The target is the uncharacterized protein YwmC from Bacillus subtilis.

Target sequence: AEKTETEAKAPANVAVLLDASGSMAKRIDGVSKFNSAKKEISKFASSLPEGTQVKMSVFGSEGNNKNSGKVQSCEAIRNVYGFQSFNEQSFLNSLNTIGPTGWTPIAKALNEAKSSFDQLDAKGEKVVYLLTDGEETCGGNPIKTAKELQKDNITVNVIGFDYKEGYKGQLNAIAKVGGGEYFPAYTQKDVEKIFTQQSLMLSK

Starting minibinder sequence: MEELLKKMTPEDRAIYLYYKGKSIPEYSEPVKVNGVEYPVPTSPSMSEEDREFFKEFMRNVAKR

All structures and binding effects here are predictions from computed interfaces, not measurements.

## A14D, E49Y, D50H and F53L

In the starting binder, A14 rests against the target's K176, E49 lies against its N141, D50 hydrogen-bonds to that same asparagine, and F53 covers target N141, I143 and K144. How does making all four swaps affect the design?

The mutant is predicted to underperform the start, so it is set aside. It has no reliable placement on the target. Disturbing so much around target N141 may be responsible, but no single swap can be blamed.

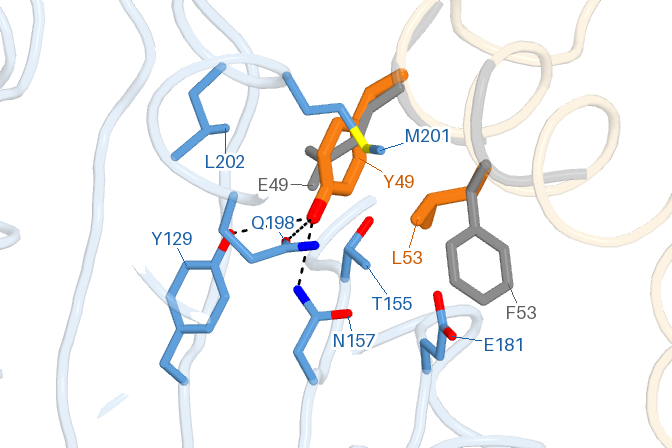
E49Y and F53L near target Y129, E181 and M201, with the old binder overlaid on the new pose, old side chains in gray, new ones in orange and target residues in blue. Dashes in these pictures mark polar contacts in a single prediction; the text follows the consensus of the predictions, so the two can differ.

## L17D

L17, on the binder's second helix, only grazes the target's K168. Does binding drop with L17D?

No, predicted binding climbs, and this becomes the best design so far. D17 also just brushes K168, so the contacts don't explain the gain. A negative charge may simply suit the neighborhood of a lysine better than a greasy leucine does.

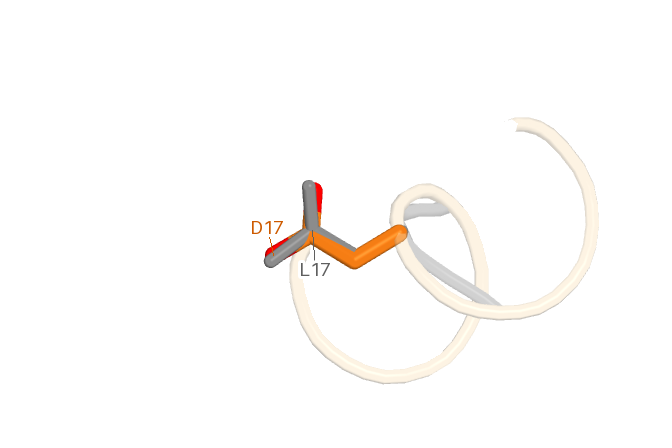
The L17D swap, with no target residue close enough to draw.

## E11D, D17K, Y19I and F53Q

The binder's E11 leans on target K176, and D17 skims target K168. Its Y19 hydrogen-bonds to target N141 and touches I143, while its F53 lies across target I143 and K144. Would these four swaps strengthen the grip?

No, the modelled grip is far weaker, and the swaps are dropped. No dependable bound arrangement emerges. Removing both aromatic rings from target I143 could be costly, as could putting a lysine near K168, but this mutant cannot separate the effects.

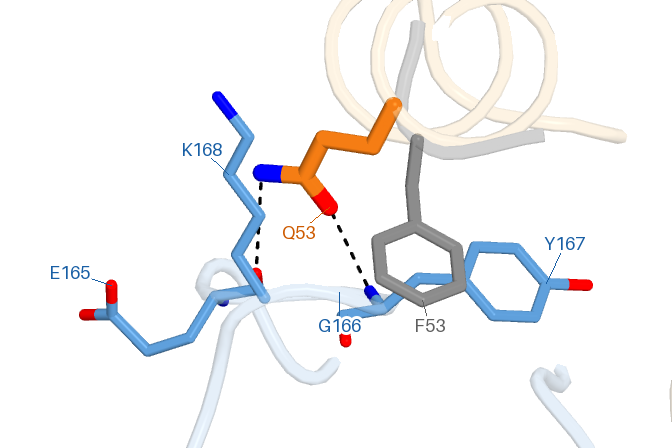
F53Q with target E165, G166, Y167 and K168, the old binder overlaid on the new pose.

## D50S

D50, on the binder's third helix, hydrogen-bonds to the target's N141. Would D50S be expected to raise or lower binding?

Neither: it likely leaves binding unchanged, and D50 stays. The shorter serine hardly reaches N141, and binder I15 loses its contact with target I143. Meanwhile, binder E49 gains a salt bridge to target K144, which may offset those losses.

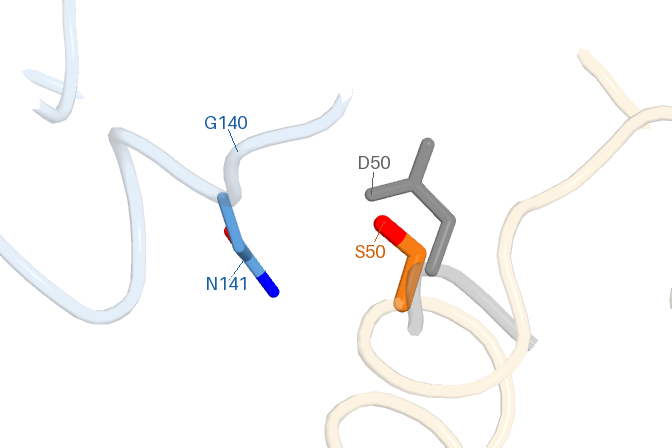
D50S beside target G140 and N141.

## K32T

K32 sits on the binder's first strand and makes no lasting contact with the target. How does K32T compare with the best design so far?

It is predicted to match it, and is not kept. The threonine is also off the interface, which probably explains the tie. Binder I15 again slips off target I143 at no apparent cost.

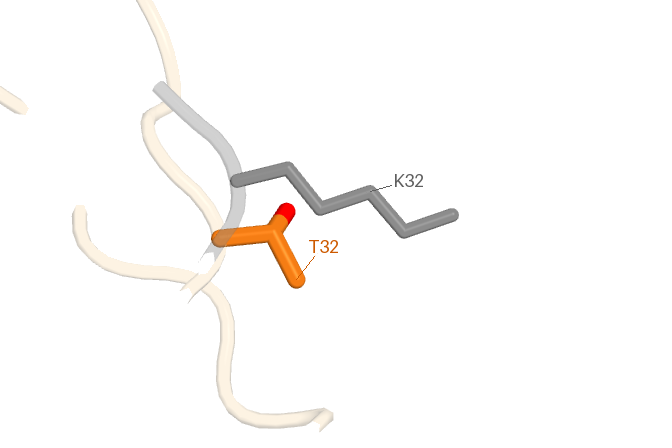
The K32T swap, with no target residue within drawing range.

## N60D

N60, toward the end of the binder's third helix, has no regular partner on the target. Does binding drop with N60D?

Probably, though the prediction leaves some doubt, and N60 stays. D60 lightly touches target K147, and binder E49 gains a salt bridge to target K144. However, binder A14 and I15 lose their contacts with target A173 and I143, respectively. The binder may be shifting toward the lysines at the expense of nonpolar packing.

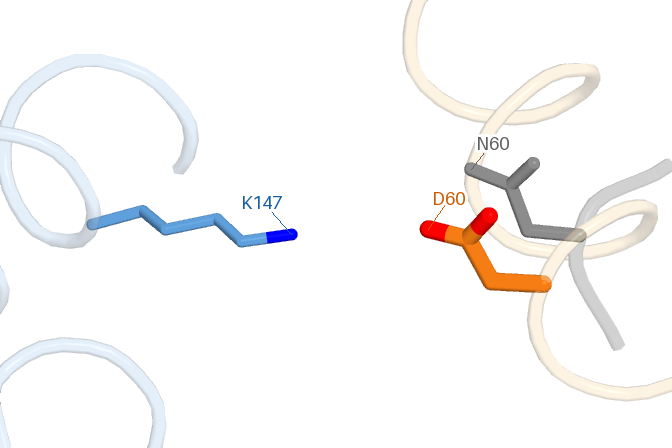
N60D beside target K147.

## E49S

The binder's E49 lies against the target's N141. Would trimming it to serine tighten the binder's hold?

No, the predicted hold loosens slightly, so E49 is retained. S49 loses steady contact with the target, and the effects spread: binder Y18 and D50 lose their hydrogen bonds to target Q170 and N141, and binder Y19 comes away from target I143. The long glutamate may help seat the binder so that those other contacts can form.

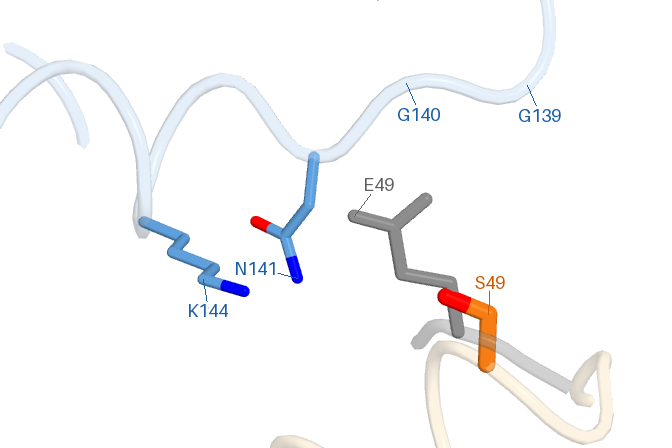
E49S with target G139, G140, N141 and K144.

## I15V

I15, on the binder's second helix, presses against the target's I143 and V177. Should we expect I15V to raise or lower binding?

Raise it, according to the prediction, and I15V joins L17D in the best design so far. V15 sits only lightly against target I143, A173 and V177. Valine keeps isoleucine's branch next to the backbone but is one carbon smaller, which may let the helix settle more comfortably over this nonpolar patch.

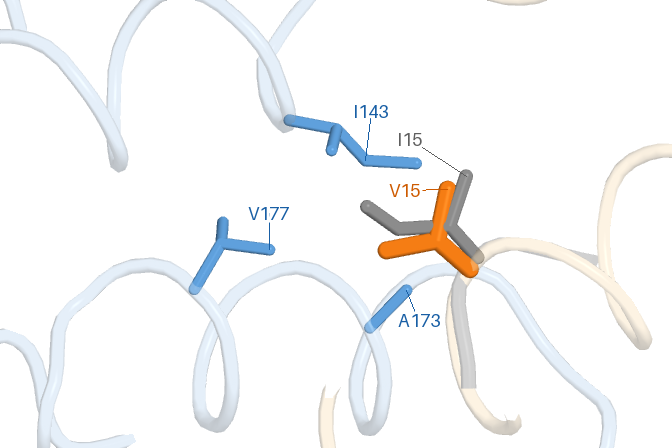
I15V with target I143, A173 and V177.

## E48P

E48 lies at the beginning of the binder's third helix and does not engage the target. What does E48P do to the design?

The mutant is predicted to perform about as well as the best design so far, and is not adopted. P48 does not engage the target either. Proline disrupts the middle of a helix but often fits in the first turn, which may be why it is tolerated.

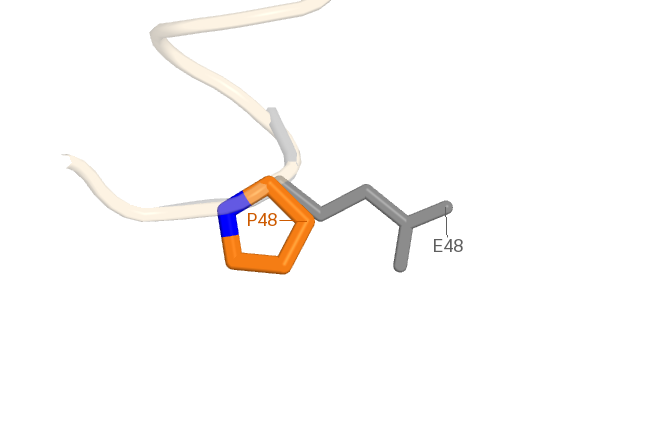
The E48P swap, with no target residue near enough to show.

## I24R

I24 belongs to a binder loop with no stable target contact. Does binding fall when it becomes arginine?

No, computed binding holds steady, and I24 stays. R24 finds no partner on the target, so even this change from nonpolar to charged seems to matter little at the interface.

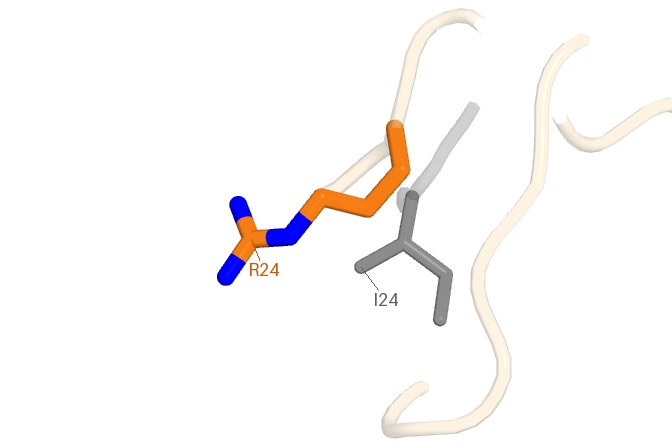
The I24R swap, with no target residue in range.

## E26G, K32T, S45E and E48K

The binder's E26 and S45 are in loops, K32 is in a strand and E48 is in the third helix, all without sustained target contact. Would swapping them together improve the grip?

No, predicted binding stays roughly where it was, and the set is not carried forward. The new residues remain off the interface. Binder E49 picks up a hydrogen bond to the backbone of target N141, apparently without much net benefit.

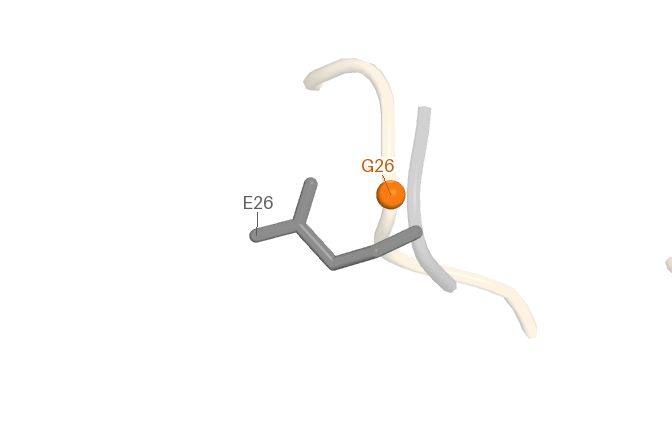
E26G from this mutant, with no target residue close enough to draw.

## K32T, E48K, M58I and V61I

Here K32T and E48K come with M58I and V61I, two conservative swaps in the binder's third helix. None of the old residues consistently touches the target. Would the combination raise or lower binding?

Neither, by the prediction, so the best design so far is unchanged. The replacements form no steady target contacts either, the likely reason they make so little difference.

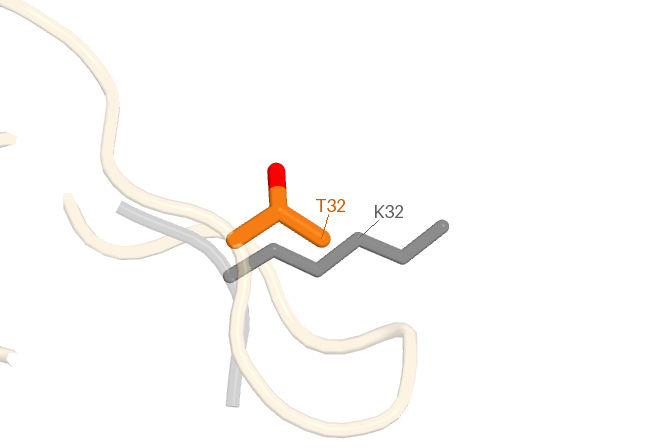
K32T from this mutant, with no target residue near enough to show.

## R64K

R64 is the binder's C-terminal residue and has no settled contact with the target. How does R64K affect the design?

It is expected to match the best design so far, and R64 stays. Lysine preserves the positive charge and likewise stays off the target, so the interface presumably sees little change.

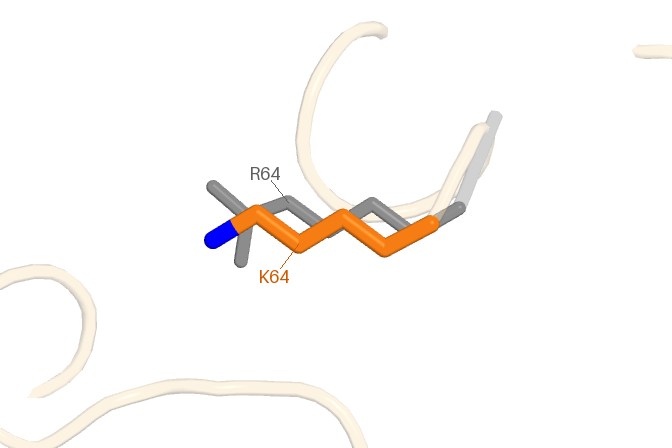
The R64K swap, with no target residue within drawing range.

## Y18H

Y18, on the binder's second helix, lays its ring against the target's I143, G169 and Q170 and hydrogen-bonds to Q170. Does binding drop with Y18H?

Yes, it is predicted to drop, and the tyrosine is kept. H18 touches the same target residues and hydrogen-bonds to the backbone of Q170. Its smaller, more polar ring probably fits this surface less well, even though its neighbors are unchanged.

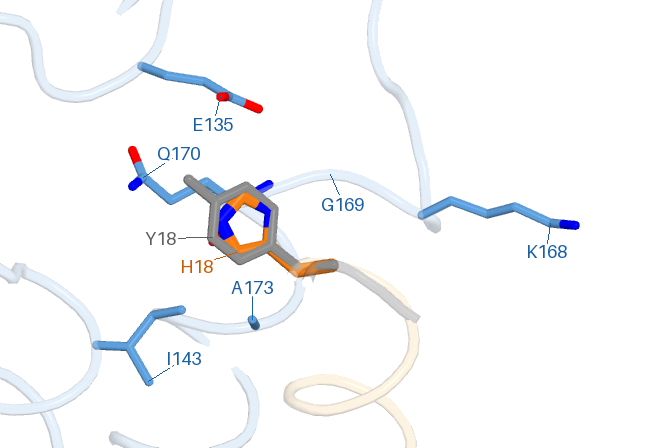
Y18H among target E135, I143, K168, G169, Q170 and A173.

## Y18W

Y18W puts a larger ring where the binder's tyrosine meets target I143, G169 and Q170. Would that strengthen the grip?

No, the modelled grip weakens sharply, and Y18 again stays. W18 still lies against those residues, but it hydrogen-bonds to target E135 instead of Q170, and binder K22 gains a salt bridge to E135. New contacts need not mean a better fit. Together with Y18H, this suggests a site matched to tyrosine's size and hydrogen-bonding geometry.

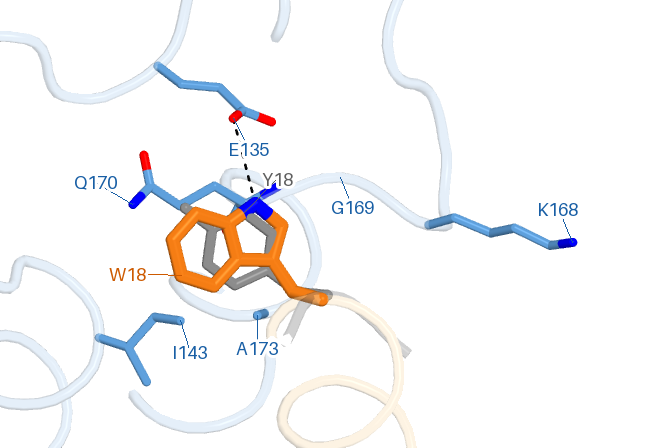
Y18W among target E135, I143, K168, G169, Q170 and A173.

## V15L

The binder's V15 makes glancing contact with target I143, A173 and V177. Would V15L be expected to raise or lower binding?

Lower it, and by a large predicted margin, so V15 remains. The mutant has no trustworthy bound position from which to read contacts. Leucine is the same size as the isoleucine that could sit here, so shape probably matters as well as bulk: branching farther from the backbone may crowd the target.

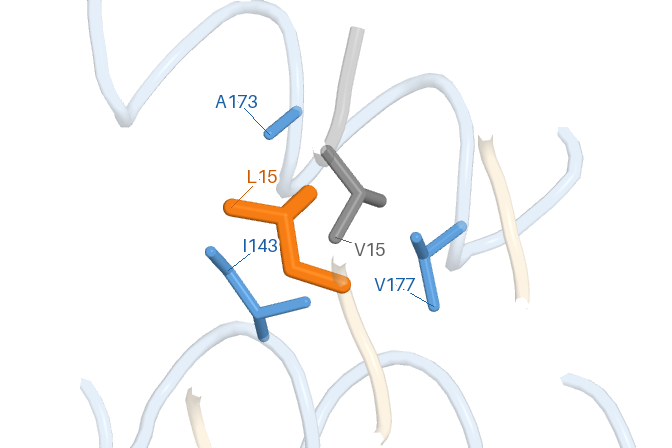
V15L with target I143, A173 and V177.

## E26G, S45E, S47T and F57V

The binder's E26, S45 and S47 are loop residues, and F57 is in its third helix. None keeps up a contact with the target. How does swapping all four affect the design?

The mutant is predicted to outperform the best design so far by a wide margin, and all four swaps are kept. T47 just reaches target G139, the other new residues stay off the target, and binder E49 now rests against target K144.

These modest changes don't explain so large a gain. E26G and S45E were part of an earlier neutral mutant, which hints that S47T or F57V adjusts how the third helix sits, but neither is tested alone.

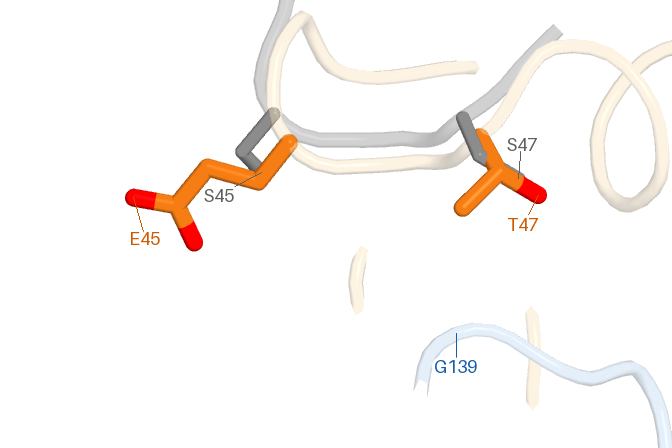
S47T and S45E, shown with target G139.

## The best design overall

That mutant is the best of the series and is predicted to bind far better than the start. It carries I15V, L17D, E26G, S45E, S47T and F57V.

Final sequence: MEELLKKMTPEDRAVYDYYKGKSIPGYSEPVKVNGVEYPVPTSPEMTEEDREFFKEVMRNVAKR

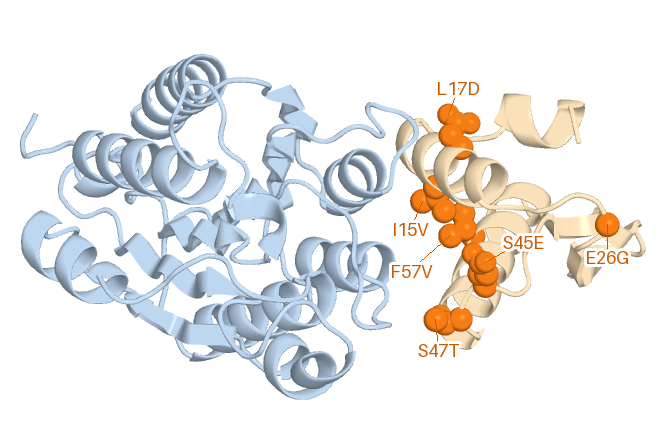
The whole final complex, with the target in pale blue, the binder in pale orange and side chains that differ from the start as orange spheres.

## What YwmC wants from a binder

The predictions favor an interface carried by two binder helices, confidently modelled in the final design. On the second helix, E11 and the small A14 lie against target K176, with A14 also meeting target A173. Binder Y18 covers target I143, G169 and Q170 and hydrogen-bonds to Q170, while binder Y19 touches target I143 and hydrogen-bonds to N141. On the third helix, F53 covers target I143 and K144, E49 lies against target N141 and forms a salt bridge with K144, and D50 hydrogen-bonds to target N141.

The clearest predicted preferences in the binder are tyrosine at 18, the small, branched valine at 15, and aspartate over leucine at 17. Glutamate has a slight edge over serine at 49, whereas 50 accepts either aspartate or serine. The aromatic rings at 19 and 53 look worth keeping, though they are only changed alongside other residues. E26G, S45E, S47T and F57V are favored as a group.

The predictions argue against leucine at 15, histidine or especially tryptophan at 18, and probably aspartate at 60. Both mutants that replace several interface residues at once also fare poorly. The swaps tried at binder positions 24, 32, 48, 58, 61 and 64 leave predicted binding about where it was.